The site on this TfoX/Sxy family protein posed a mixed chemical problem. An antibody had to cover exposed methionine and aromatic side chains, follow a loop containing proline, glycine and serine, and accommodate charges of both signs nearby.

Target sequence: MGTRAETMDFLTDQLTALPNIRTRKMFGEYCLYCDDKPVAFVCDDELFVKPTEAGREYIGDPVEAPAYPGSKMYYLVSGDRWEDREWITGLIDVTATALPPAKPKPKPKPKPKTPAKPKPKPT

Starting antibody Fv: VH: QVQLQQSGPRLVRPSQTLSLTCAISGDSISNDSAIWSWIRQSPSRGLEWLGRTMQFGGGENDYAVSVKSRITVNPDTSRNQFTLQLNSVTPEDTALYYCARSEIKGGAFDIWGQGTLVTVSS VL: QSALTQPASVSGSPGQSITISCTGTSSDDGRFDYVSWYQQHPDKAPKVLLYEVSKRYSGVSSRFSGSKSGNTASLTISGLQAEDQADYHCSSWSTSNEWVFGGGTKLTVL

A model of the two together, with the target as the first chain:
Amino acid sequence: MGTRAETMDFLTDQLTALPNIRTRKMFGEYCLYCDDKPVAFVCDDELFVKPTEAGREYIGDPVEAPAYPGSKMYYLVSGDRWEDREWITGLIDVTATALPPAKPKPKPKPKPKTPAKPKPKPT
Amino acid sequence: QVQLQQSGPRLVRPSQTLSLTCAISGDSISNDSAIWSWIRQSPSRGLEWLGRTMQFGGGENDYAVSVKSRITVNPDTSRNQFTLQLNSVTPEDTALYYCARSEIKGGAFDIWGQGTLVTVSS
Amino acid sequence: QSALTQPASVSGSPGQSITISCTGTSSDDGRFDYVSWYQQHPDKAPKVLLYEVSKRYSGVSSRFSGSKSGNTASLTISGLQAEDQADYHCSSWSTSNEWVFGGGTKLTVL
């Protein structure tokens, strides 16, 4: 399936009050960063926020689900909740604050790239 | 097109560290749609997933509970490879070791290395 | 012992259909939807056949099909051929956040 660009445009517009919001696209899905910390994944147009004690208290009885096959459990946050600009901004902020400092990025090096396409598809 | 080439010793003594390398061609260790795993196979235990590394989500490693205290999986972006280190090996660690790729979408191991038979004995 | 149970062996004749089962624990929290199946010939690495229960990887014959009922996934091979003689493994993401494999099933084509 995948995540539509419109979904990410809406979500990032909701978060303009936070400094250092960044997204990274990966094979049709996205990772959301705040202060260089990966705070959430957006998969199949759904928002999956990394679990933290502060985030659990903020949401109040969060729904937990895997974001992708083989992922840990994340807090699944419905789209109607992120339509509330103040609420979603607060959740991302408390999550980023609670996560450990960002890891240093590996140095990029020129390397032969994989053919990015095609990937195996079900038949 | 995508290939995983394994290297490392075939004989390791008990209590030493088992170290294996998986070199990637046709893909990048920095591909954030891919997950890179080590899996081993023995007659008594069958296929056993040991652990993984991925760049998705800022770089994460996960390990099987049975080996978590002894295992490290390390990406090496400069050499486009990843390694397995398994400390304090015993004869029960004797197995055919594979590296494997999976995609975040789908979750299956679609590319495997050729396998390295590692014997742990004195 | 494996958390996924497979029969140790199955057999069939050329042209027949066979089914290999893969049974997880009674707990189904949605993770059994990510069952994958692998074929392994002697002295070869496993080769992926199916993912997400029933989806075939590119290049995999339509003779291979998958299904799930409750906590049991099934691989069905129709029109058996001699080359199908191999070991077959299932795998799934466990509730303990690890990939687990079934014990494997040896298919003999008589």

The structures and binding effects described here were computed, so they are plausible estimates rather than measurements. Numbering is sequential along each chain and follows no antibody scheme. Binder residues are marked VH or VL, and all others belong to the target.

In the starting model, VH Phe56 lay against the target's Met26, Phe41 and Tyr68, and VH Lys105 paired with Glu29. VL Tyr34, VL Trp93 and VL Trp99 lined the target loop from Pro69 to Ser71. Each design was made from the running best and compared with it.

The first change, VH Gly107→Arg in CDR-H3, was predicted to impair binding. The glycine had only grazed Pro69 of the target, and the arginine version could not be placed with confidence. A long, charged side chain may have been hard to fit there, but no reliable contacts were available to support that idea. The starting design remained the running best.

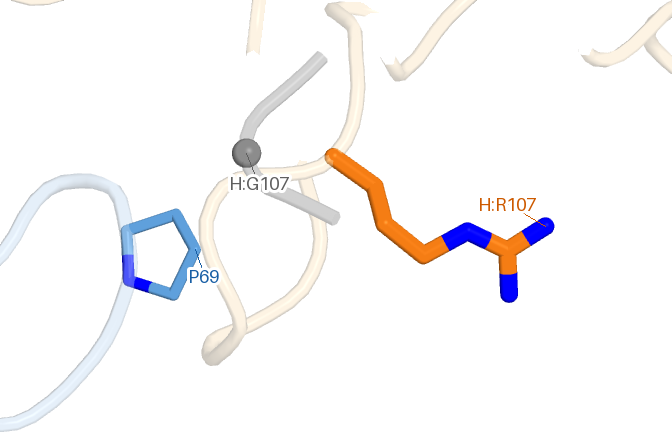
VH Gly107→Arg near target Pro69, with the old residue in gray, the new one in orange and the target in blue. Dashes in these pictures mark polar contacts in a single prediction; the text counts only contacts that most of the models share.

VH Ile104→Val, also in CDR-H3, gave a far better predicted binder and became the running best. Isoleucine had rested on Tyr68, whereas valine, one carbon smaller, met both Phe27 and Tyr68. The pose shifted, and VH Glu60 gave up its salt bridge with Lys50 and settled against Lys72. The shorter branched side chain probably let the loop seat more snugly against the two aromatic rings.

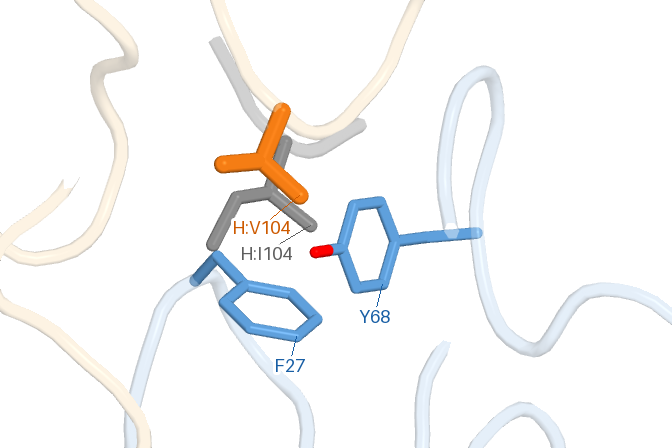
VH Ile104→Val with target Phe27 and Tyr68.

With VL Tyr34→Phe in CDR-L1, the modelled interaction stayed about the same, and the change was not kept. Tyrosine had lain on Pro69. In a shifted pose, phenylalanine reached Pro66 as well, while VH Glu60 lost its packing against Lys72. Aromatic faces sit well on proline rings, and the hydroxyl appeared to add little.

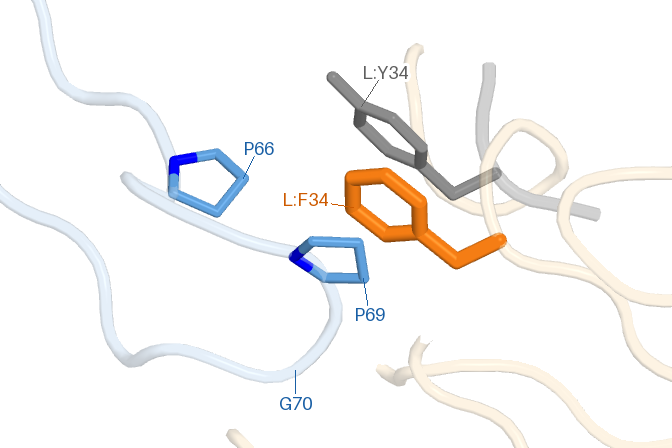
VL Tyr34→Phe beside target Pro66, Pro69 and Gly70.

VH Gly57→Lys in CDR-H2 weakened the modelled interaction and was set aside. Glycine had lightly brushed Met26, Cys31, Tyr33, Pro38, Phe41 and Lys50, a largely nonpolar patch formed mostly by the target's strands. Lysine only skimmed Tyr68 and Tyr74. As the pose moved, VL Tyr34 gained Pro66, but VH Phe56 lost Phe41, and VH Glu60 lost both packing and a salt bridge with Lys72. The long cationic chain seemed to dislodge its neighbours while offering little of its own.

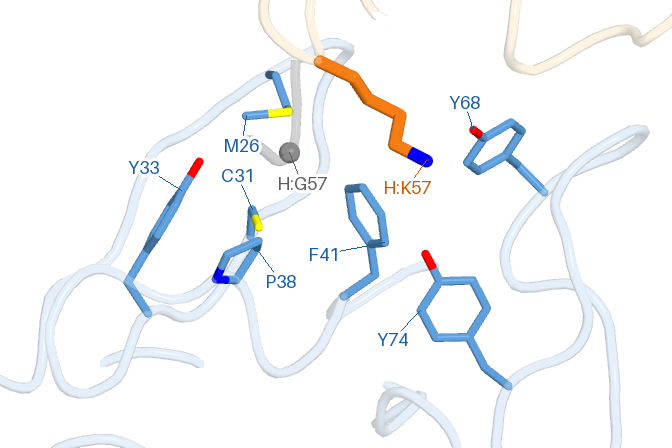
VH Gly57→Lys among target residues including Met26, Phe41, Tyr68 and Tyr74.

VL Asp29→Ile in CDR-L1 was predicted to improve binding and was carried forward. Neither residue held a steady contact with the target. Nearby, however, VL Phe32 now lay against Pro66 and Met73, and VL Tyr34 also reached Pro66. The benefit was presumably indirect, with a hydrophobic residue in place of a carboxylate favouring a loop shape that presented both rings to the target.

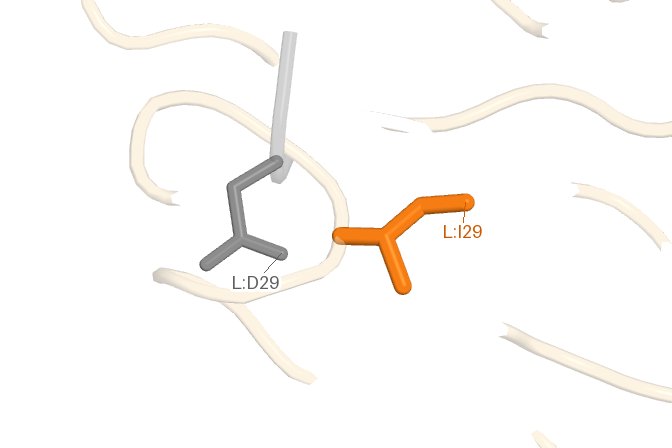
VL Asp29→Ile, with no target residue close enough to be drawn.

VL Asp33→Asn, in the same loop, made no appreciable difference to predicted binding. Neither the acid nor its neutral amide engaged the target consistently, which suggested that this charge mattered little to the interface. The running best kept its aspartate.

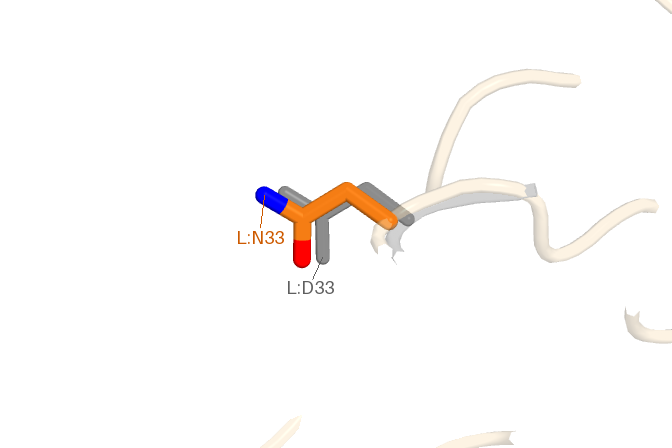
VL Asp33→Asn, with no target residue near enough to appear.

The design carrying VH Gly57→Val was a poorer predicted binder and was dropped. Valine replaced glycine's light touches with firmer packing on Pro38 and Phe41, and VH Asp32 gained a salt bridge with Arg24. These added contacts did not explain the loss. A branched side chain may have crowded the patch or strained a backbone conformation that suited glycine.

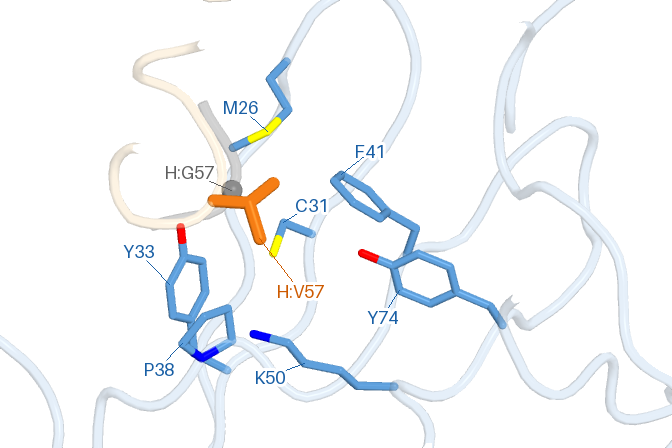
VH Gly57→Val facing target residues including Cys31, Tyr33, Pro38 and Phe41.

Predicted binding was essentially unchanged by VL Asn97→Asp in CDR-L3. Asparagine had rested against Lys72 and formed a hydrogen bond to the backbone of Met73, and aspartate kept only the Lys72 contact. A negative charge near the lysine may have offset the missing bond, although no salt bridge appeared. Asparagine was retained.

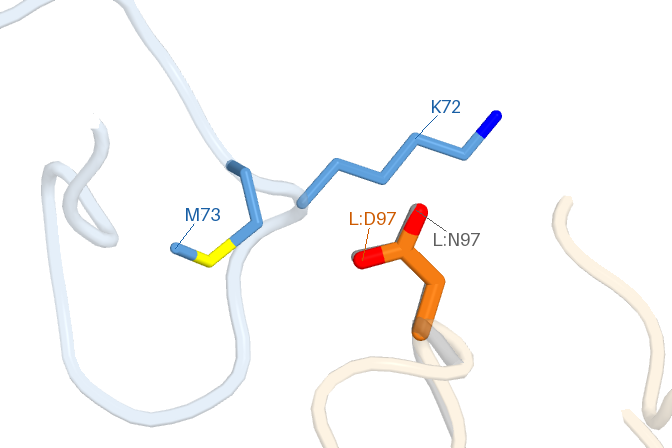
VL Asn97→Asp with target Lys72 and Met73, the old binder overlaid on the new pose.

VL Tyr34→Lys made the modelled interaction much weaker, so tyrosine stayed. Its ring had spanned Pro66 and Pro69, whereas lysine reached only Pro69. A salt bridge gained between VH Asp32 and Arg24 did not compensate. Since phenylalanine had been tolerated here, the likely requirement was a flat aromatic surface across the prolines, which a flexible, charged chain could not supply.

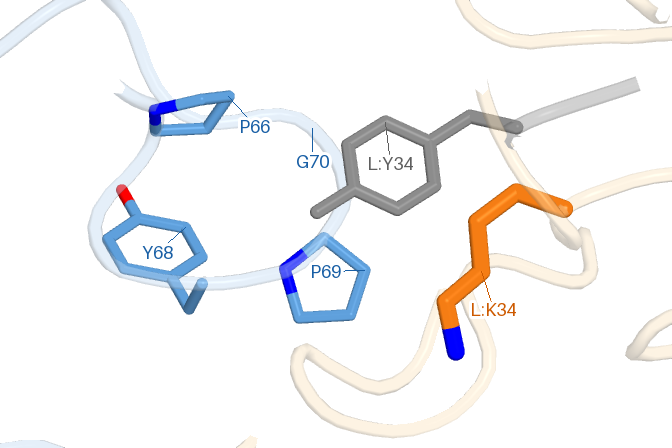
VL Tyr34→Lys beside target Pro66, Tyr68, Pro69 and Gly70.

VH Gly57→Ile was predicted to impair binding and was not adopted. Isoleucine leaned on Phe41 alone, where glycine had lain close to the whole strand patch. As with valine, hydrophobic character was not enough, pointing to bulk or backbone strain as a difficulty shared with lysine.

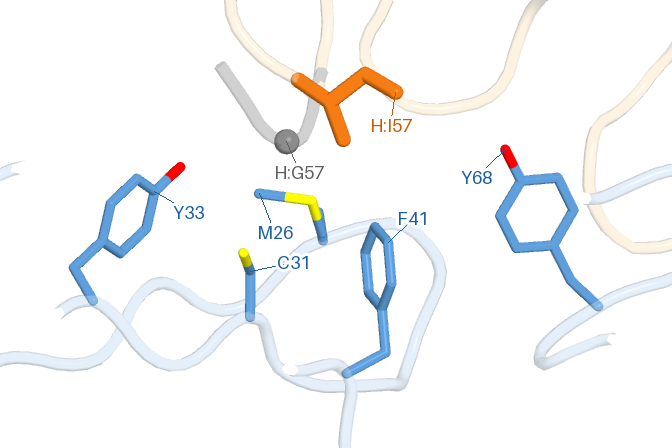
VH Gly57→Ile with target Met26, Cys31, Tyr33, Phe41 and Tyr68.

With VH Gly106→Lys in CDR-H3, the modelled interaction got stronger, and this design became the running best. Lysine, like the glycine before it, made only glancing contact with Pro69, and it formed no salt bridge with the target. The one new contact was between VL Trp99 and Pro69. A small adjustment of the neighbouring loops may have been responsible, as the lysine's own contacts did not account for the gain.

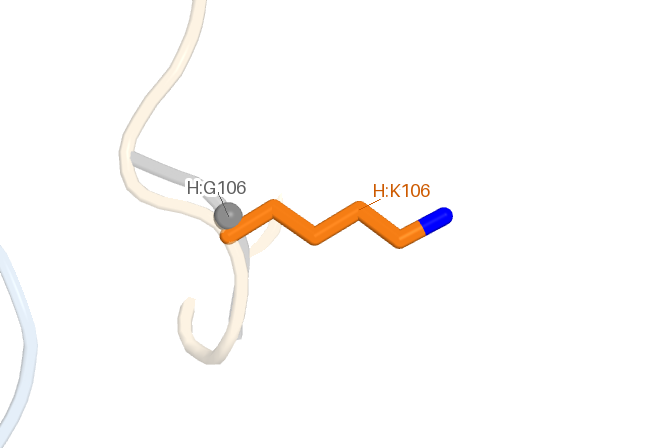
VH Gly106→Lys, with no target residue within drawing distance.

VL Phe32→Leu in CDR-L1 produced a comparable predicted binder and was not carried forward. Phenylalanine had covered Pro66 and Met73. Leucine held only Pro66, and VL Trp99 lost its contact with Pro69. These losses cost little in the model, perhaps because nonpolar cover of Pro66 was the main job of this position.

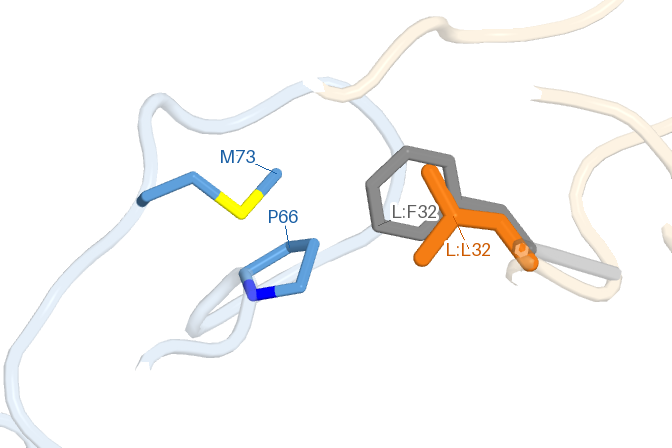
VL Phe32→Leu with target Pro66 and Met73.

VH Glu60→Val in CDR-H2 yielded a poorer predicted binder, and glutamate was kept. Its carboxylate had formed a salt bridge with Lys72, while valine found no lasting partner on the target. Loss of the charge pair was the simplest explanation, since a short nonpolar side chain has neither the reach nor the charge to replace it.

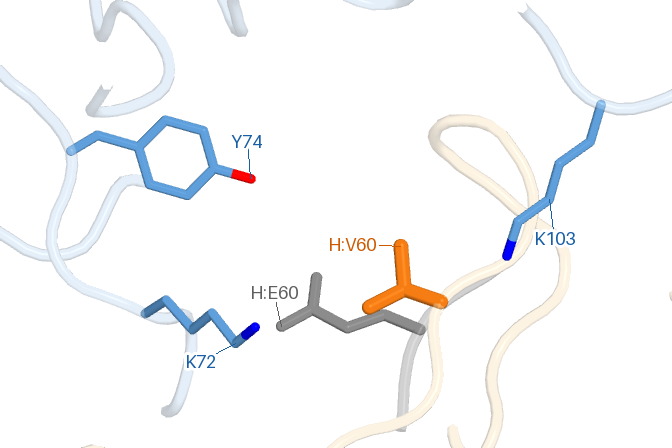
VH Glu60→Val near target Lys72, Tyr74 and Lys103.

After VH Gly57→Ala, predicted binding stayed level, and glycine remained in place. The methyl group rested on Phe41, replacing glycine's scattered light contacts. Set beside lysine, valine and isoleucine, this suggested a size limit: there was apparently room for one methyl, though no clear reward for adding it.

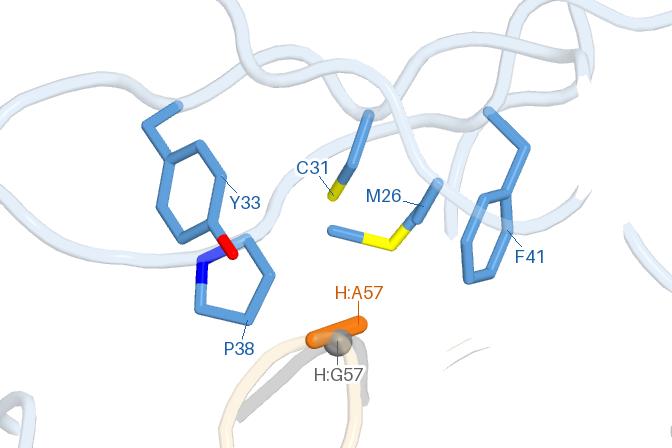
VH Gly57→Ala with target Met26, Cys31, Tyr33, Pro38 and Phe41, the old binder overlaid on the new pose.

The best design overall combined VH Ile104→Val/Gly106→Lys with VL Asp29→Ile. It was a far better predicted binder than the start, and its interface was modelled with confidence.

Final sequences: VH: QVQLQQSGPRLVRPSQTLSLTCAISGDSISNDSAIWSWIRQSPSRGLEWLGRTMQFGGGENDYAVSVKSRITVNPDTSRNQFTLQLNSVTPEDTALYYCARSEVKKGAFDIWGQGTLVTVSS VL: QSALTQPASVSGSPGQSITISCTGTSSDIGRFDYVSWYQQHPDKAPKVLLYEVSKRYSGVSSRFSGSKSGNTASLTISGLQAEDQADYHCSSWSTSNEWVFGGGTKLTVL

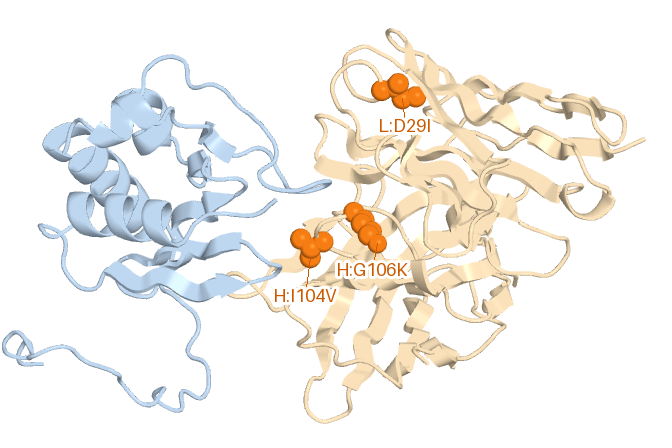
The whole final complex, with the target in pale blue, the binder in pale orange and the side chains that differ from the start as orange spheres.

Taken together, the predictions favoured nonpolar cover of two target surfaces, bordered by charge pairs. On the first, VH Phe56 covered Met26, Phe27, Phe41 and Tyr68, and VH position 104 did much better with a compact valine than with isoleucine. On the second, the loop from Pro66 to Met73, the models preferred an aromatic ring at VL position 34 and accepted phenylalanine or leucine at VL position 32. VL Trp93 and VL Trp99 also lined this loop and VH Arg52 bonded to its backbone, although these, like VH Phe56, were never varied. At the border, an acid at VH position 60 joined VH Asp62 in pairing with Lys72, and VH Lys105 paired with Glu29.

The predictions also favoured VL Ile29 and VH Lys106, which seemed to help by positioning other residues. They argued for glycine or alanine at VH position 57 and against the larger side chains tried there, and likewise against arginine at VH position 107, lysine over the target's prolines at VL position 34, and trading the acid at VH position 60 for valine.